The target is a type II toxin-antitoxin system death-on-curing family toxin from Phytoactinopolyspora.

Target sequence: MAINRRFTGLAVRDVGLLASALGRPQASAFGQDAYPDLWSKAAALVHSVIRNHPFMEANKRTATVLALNLLRMNGTDVGNVDTEAMLSIAVAVANSDIDVDKVAVALRVAVERIEPFDPRRLC

Starting minibinder: SDEEDFINLSAYRTALLVSKDPKEVNKRFLKLFPKFKDGNFPKFKEGMSKEEFLKGFREFLKKFQ

In silico complex, binder last:
């Protein structure tokens, strides 16, 4: 008998992969923080949620919301975020070999709007 | 909705574990999402280890599988 998930508009495909992705921002290597600043932590979260694919669907959108709320709870104003830039970043993570360092730079540009976003730099 | 609550609580968990100021994270979370003031979620409490918090939160995540 299949278990009915009445309230699962957001269905988790794999709890272990989700827990791993949510823990990525606190990762350490050789006794040091692997993602030492807030932007690299937010980037690691986006990258890991998209690459681990822990939800049945909407992994890109969910990764974006998780990262923006991580930033908000740590004191960043995200009220002026470039939403088209956020989409471009999520697509690049899903479809290319972009690393966390490049994602962090792109997220900061999209959120702080310190310069015009250039999707060509995601390649 | 349950989906929004799950996403917001998942972000809260991550923010707590990476923050240098978890009391400020709690304050911001409850300001952003006042529905959680009554403690309907796994809270990080003073004196709780990160391992104890993660164990409770992993059980919470299972209800969405």
């Amino acid at each position: 008998m299949a278990i009915n998930r009445r309230f699962t508009g957001l269905a988790v495909r794999d709890v272990g992969l989700l827990a791993s992705a949510l823990g990525r921002p606190q990762a350490s290597a050789f006794g040091q923080d692997a993602y030492p600043d807030l932007w690299s932590k937010a980037a690691a979260l986006v990258h890991s949620v998209i690459r681990n694919h822990p939800f049945m669907e909407a992994n890109k959108r969910t990764a974006t919301v998780l990262a923006l709320n991580l930033l908000r709870m740590n004191g960043t104003d995200v009220g002026n975020v470039d939403t088209e830039a956020m989409l471009s970043i999520a697509v690049a993570v899903a479809n290319s070999d972009i690393d966390v360092d490049k994602v962090a730079v792109a997220l900061r540009v999209a959120v702080e709007r310190i310069e015009p976003f250039d999707p060509r730099r995601l390649c | 909705s349950d989906e929004e609550d799950f996403i917001n609580l998942s972000a809260y968990r991550t923010a707590l574990l990476v923050s240098k100021d978890p009391k400020e994270v709690n304050k911001r979370f409850l300001k952003l999402f006042p529905k959680f003031k009554d403690g309907n979620f796994p809270k990080f409490k003073e004196g709780m280890s990160k391992e104890e918090f993660l164990k409770g939160f992993r059980e919470f995540l299972k209800k969405f599988q």

Every structure and binding outcome described here is a computed prediction, not a measurement.

## Trial 1: Thr14Phe

Thr14, in the binder's first helix, hydrogen-bonds to the backbone of target Leu22 and rests against Pro25 and Leu70. The binder with Thr14Phe is predicted to fall far short of the starting design. No reliable bound structure emerges, perhaps because the ring is too large for this spot.

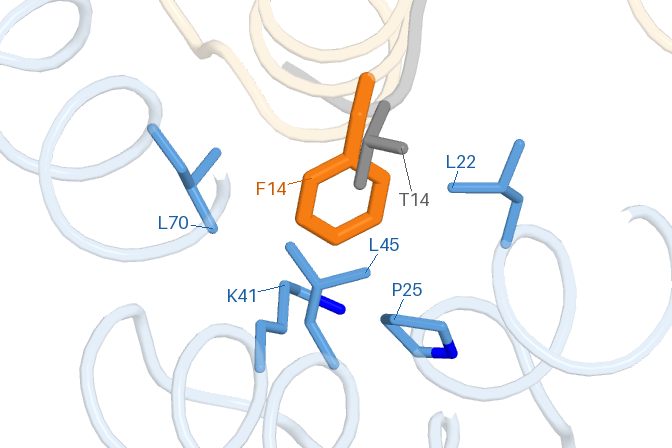
Thr14Phe near target Leu22, Pro25, Lys41, Leu45 and Leu70, with the old side chain gray, the new one orange and target residues blue. Throughout, dashed lines are the polar contacts of just the one model drawn; the discussion ignores those that don't recur across predictions.

## Trial 2: Thr14Val

Valine keeps the branched shape of the same threonine but removes its hydroxyl. The bottom line is improved predicted binding, making this the current lead. Val14 gives up the hydrogen bond and nestles among target Leu22, Pro25, Leu45 and Leu70. This greasy pocket seems to prefer a compact, fully nonpolar occupant.

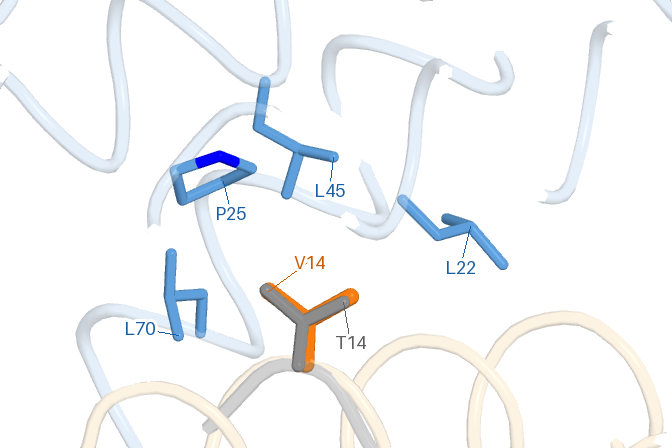
Thr14Val with target Leu22, Pro25, Leu45 and Leu70.

## Trial 3: Ala15Arg

Next along the binder, Ala15 sits against target Met73. Basically, Ala15Arg pushes predicted binding sharply downward. The complex cannot be modelled with confidence, suggesting that a long, charged side chain is hard to fit here.

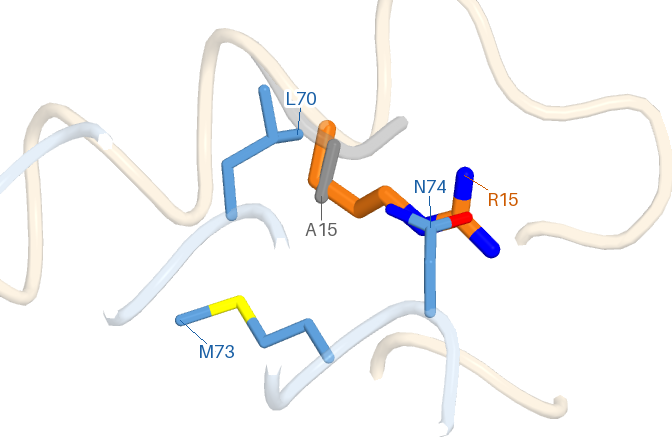
Ala15Arg, laid onto the earlier design's pose, with target Leu70, Met73 and Asn74.

## Trial 4: Leu32Glu

Leu32, in the binder's second helix, leans on target Arg72. The model suggests that Leu32Glu leaves affinity lower than the current lead's. Glu32 keeps the contact and adds a salt bridge to Arg72, but that pairing may not repay the loss of leucine's nonpolar surface.

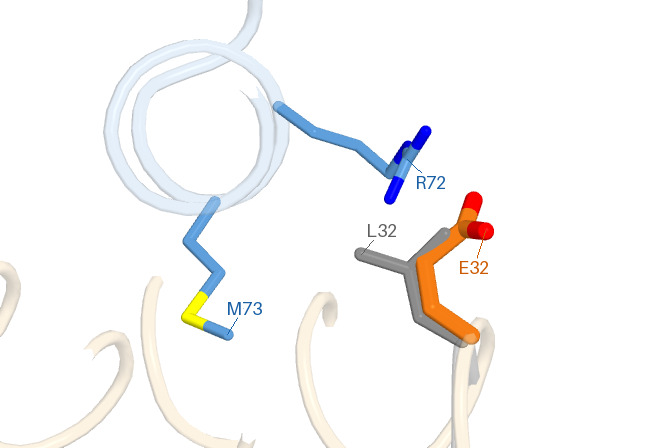
Leu32Glu with target Arg72 and Met73.

## Trial 5: Ile7Glu

The binder's Ile7 fits against target Leu10, Thr62, Val65 and Leu66. With Ile7Glu, the binder is expected to underperform the current lead. Glu7 forms a salt bridge with target Arg61 and still touches Leu10 and Val65, but loses Thr62 and Leu66. Putting a charge on this largely hydrophobic patch probably costs more than the bridge returns.

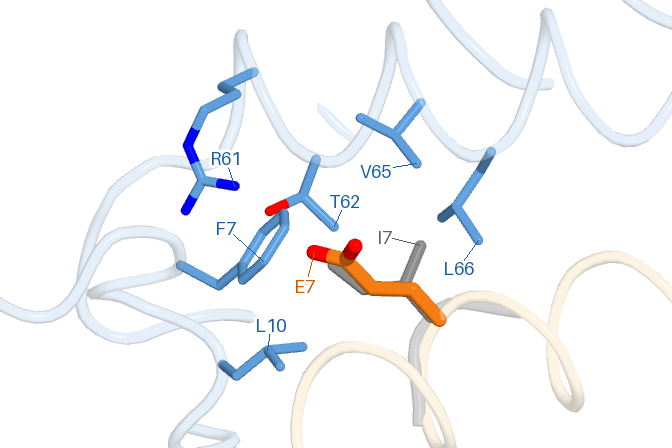
Ile7Glu with target Phe7, Leu10, Arg61, Thr62, Val65 and Leu66.

## Trial 6: Ala15Tyr

This trial swaps the binder's Ala15, which touches target Met73, for an aromatic residue. The computed verdict is much poorer binding, with no dependable placement on the target. Arginine and tyrosine differ in chemistry but share bulk, so a lack of room is the simplest explanation for both.

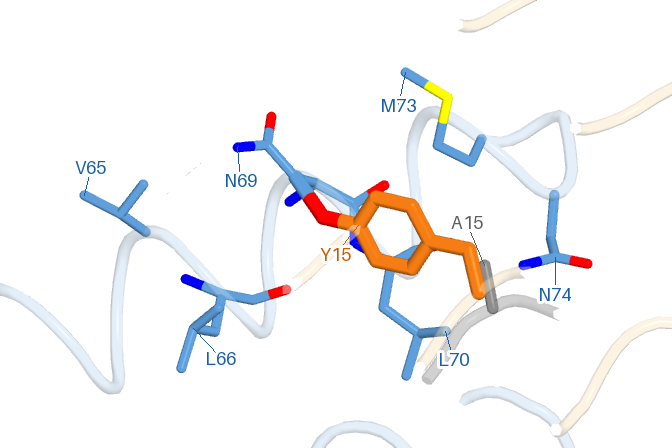
Ala15Tyr with target Val65, Leu66, Asn69, Leu70, Met73 and Asn74.

## Trial 7: Gln65Asn

Gln65, the binder's last residue, lies against target Val15. Shortening it to asparagine leaves predicted binding about where it was, and the current lead stays. Asn65 only grazes Val15, so this terminal contact probably contributes little.

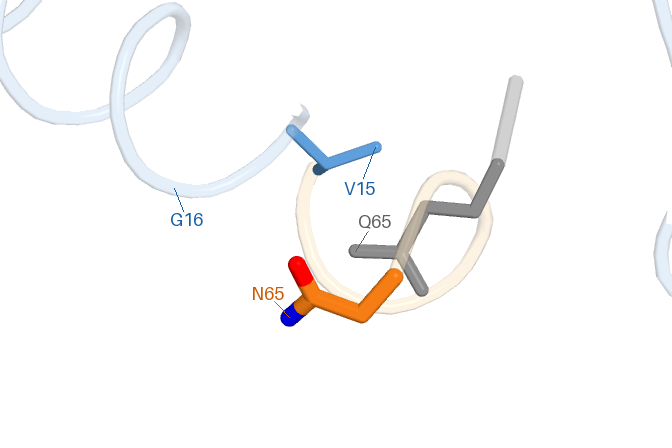
Gln65Asn with target Val15 and Gly16, the old binder laid onto the new pose.

## Trial 8: Ser10Leu

In the current lead, Ser10 of the first helix only brushes target Leu22 and Leu66. The model suggests that Ser10Leu raises affinity, and the substitution joins Val14 in the lead.

The binder's new leucine settles onto target Leu22, as do Phe57 and Leu61 from its third helix, although Phe6 and Val14 shed some contacts. Leucine likely fills a hydrophobic gap that serine left open.

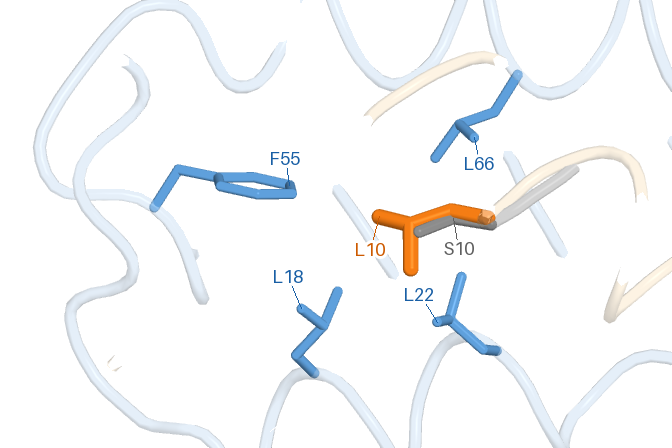
Ser10Leu with target Leu18, Leu22, Phe55 and Leu66.

## Trial 9: Leu10Trp

The binder's Leu10, resting on target Leu22, now becomes tryptophan. This variant is predicted to trail the current lead by a wide margin. Trp10 reaches target Leu18 as well as Leu22, but binder Leu61 loses its hold on Leu22. The site appears to have room for leucine, while a double ring crowds its neighbors.

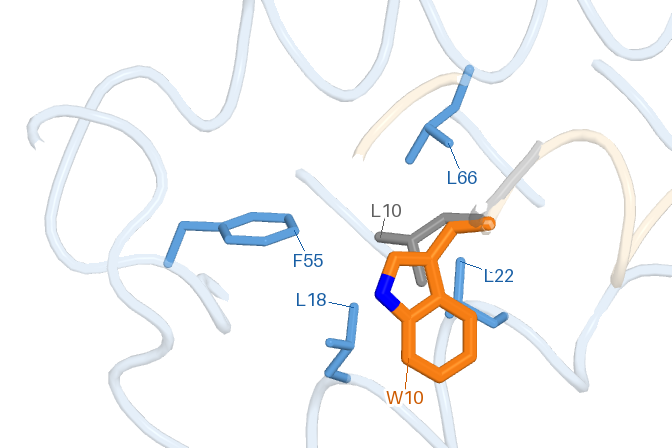
Leu10Trp with target Leu18, Leu22, Phe55 and Leu66.

## Trial 10: Arg28Leu

From the binder's second helix, Arg28 hydrogen-bonds to the backbone of target Met73 and touches both Met73 and Gly75. The bottom line on Arg28Leu is poorer predicted binding. Leu28 still meets Met73, but the hydrogen bond and Gly75 contact are gone. Arginine's reach and ability to donate to a backbone carbonyl probably matter here.

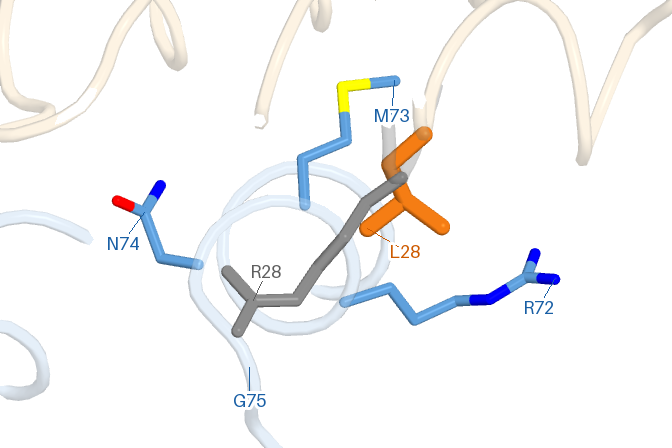
Arg28Leu with target Arg72, Met73, Asn74 and Gly75.

## Trial 11: Arg28Glu and Phe53Ala

The same arginine, beside target Met73 and Gly75, becomes glutamate, while Phe53, a third-helix residue with no lasting target contact, becomes alanine. Together they drive predicted binding steeply downward.

Like leucine, Glu28 touches Met73 without the hydrogen bond. Ala53 stays off the target, though removing the ring could loosen the binder's own core. The loss cannot be divided between the two substitutions.

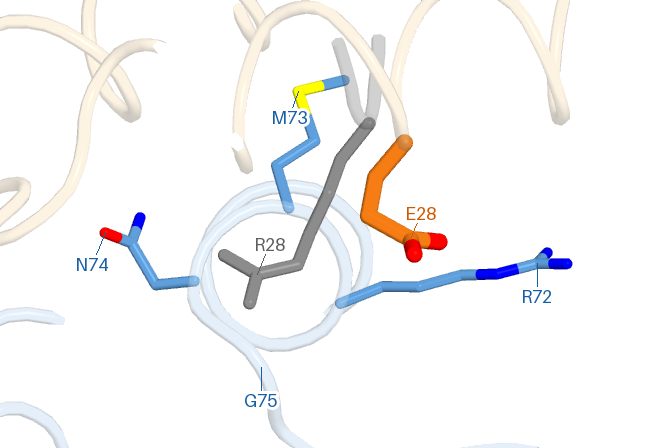
Arg28Glu with target Arg72, Met73, Asn74 and Gly75.

## Trial 12: Phe6Trp

Phe6, early in the binder's first helix, contacts target Val12. The model puts affinity with Phe6Trp below that of the current lead. Trp6 meets target Leu10 instead, and the binder's Leu10 and Leu61 both slip off target Leu22. The larger ring may disturb the packing nearby.

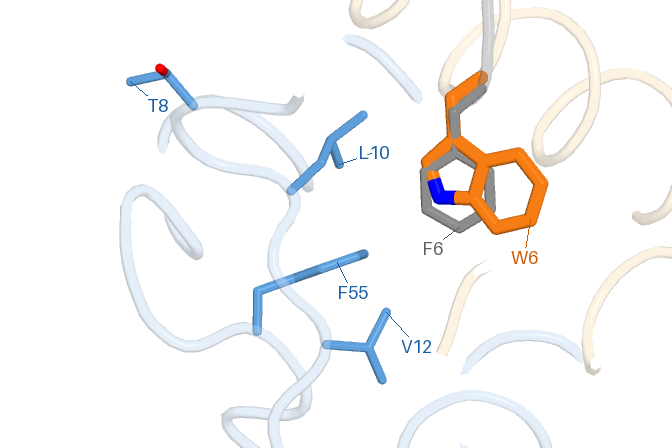
Phe6Trp with target Thr8, Leu10, Val12 and Phe55.

## Trial 13: Leu61Ala and Phe64Tyr

In the binder's third helix, Leu61 covers target Leu18, Ala19 and Leu22, and Phe64 touches target Phe7. The binder with Leu61Ala and Phe64Tyr is predicted to roughly match the current lead, and neither substitution is kept.

Ala61 just skims target Val15, while Tyr64 makes a backbone-to-backbone hydrogen bond with target Val12. Either this end of the helix is tolerant, or the two effects cancel.

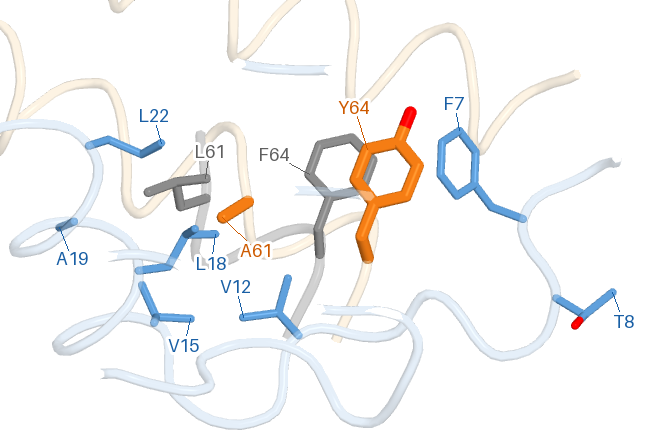
Phe64Tyr and Leu61Ala with target Phe7, Thr8, Val12, Val15, Leu18, Ala19 and Leu22.

## Trial 14: Leu16Val and Leu54Glu

Neither Leu16, in the binder's first helix, nor Leu54, in its third, consistently touches the target. The computed result of Leu16Val with Leu54Glu is improved binding, so both are carried forward.

Val16 stays off the interface, and Glu54 makes only faint contact with target Gln26. Elsewhere, binder Leu10, Arg13 and Val14 pick up target Leu18, Leu22 and Pro25, respectively, while Phe57 and Leu61 release Leu22. The first helix may be seating better, but neither substitution can take the credit alone.

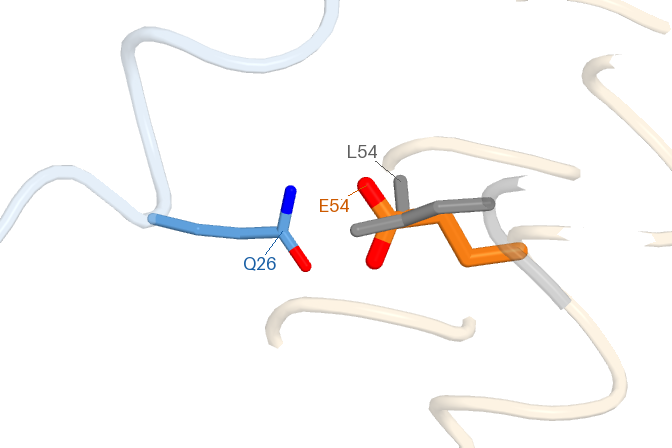
Leu54Glu with target Gln26.

## Trial 15: Arg13Trp

Arg13, in the binder's first helix, lies against target Leu22. Arg13Trp pushes predicted binding upward and becomes part of the current lead. Trp13 hardly touches Leu22, so its own contacts do not explain the gain. The effect may be indirect: binder Leu10 now reaches target Phe55, and binder Asp5 and Phe36 meet target Met1.

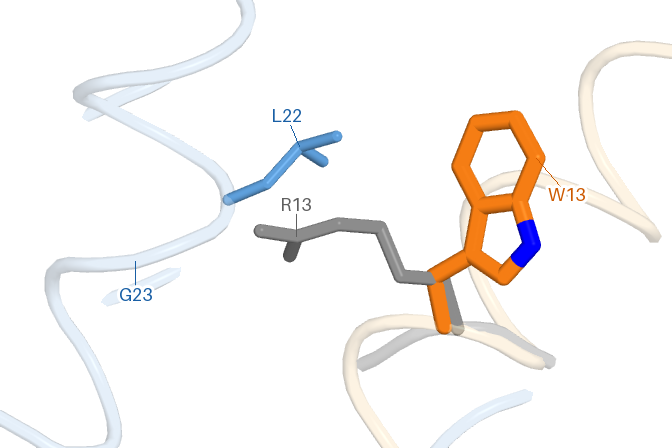
Arg13Trp with target Leu22 and Gly23.

## Trial 16: Tyr12Leu

The binder's Tyr12 presses against target Met73. The model suggests that Tyr12Leu leaves affinity far lower than before, and it is set aside. Leu12 still touches Met73, but binder Glu3, Asp5 and Ala11 lose target Gly9, Met1 and Leu66, respectively. The tyrosine may help position the whole helix in a way leucine cannot.

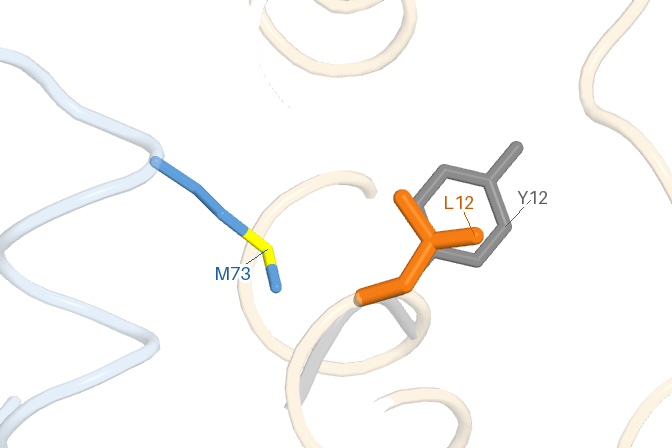
Tyr12Leu with target Met73.

## The resulting design

The best design overall comes from trial 15 and carries Ser10Leu, Arg13Trp, Thr14Val, Leu16Val and Leu54Glu. It is predicted to bind far better than the starting design, with a confidently modelled interface.

Final sequence: SDEEDFINLLAYWVAVLVSKDPKEVNKRFLKLFPKFKDGNFPKFKEGMSKEEFEKGFREFLKKFQ

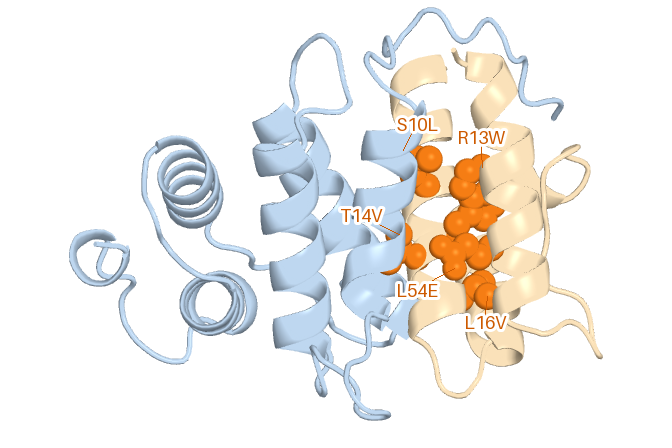
The whole final complex, with the target pale blue, the binder pale orange and side chains that differ from the start as orange spheres.

## What this target wants

The predictions favor a first helix with closely fitted nonpolar side chains. Binder Ile7 covers target Leu10, Thr62, Val65 and Leu66. Binder Leu10 sits among target Leu18, Leu22, Phe55 and Leu66, and Val14 fills the pocket of Leu22, Pro25, Leu45 and Leu70.

Around target Met73, they favor a binder with a tiny residue at 15, tyrosine at 12 and a hydrogen-bonding arginine at 28. Tryptophan at 13 helps for less clear reasons, as does the pair of Val16 and Glu54, the latter hydrogen-bonding to target Gln26 in the final model. The binder's C-terminal end looks more forgiving.

The predictions argue against tryptophan at binder positions 6 and 10, bulky residues at 14 and 15, and trading the hydrophobic side chains at 7 or 32 for glutamate, even when a salt bridge forms.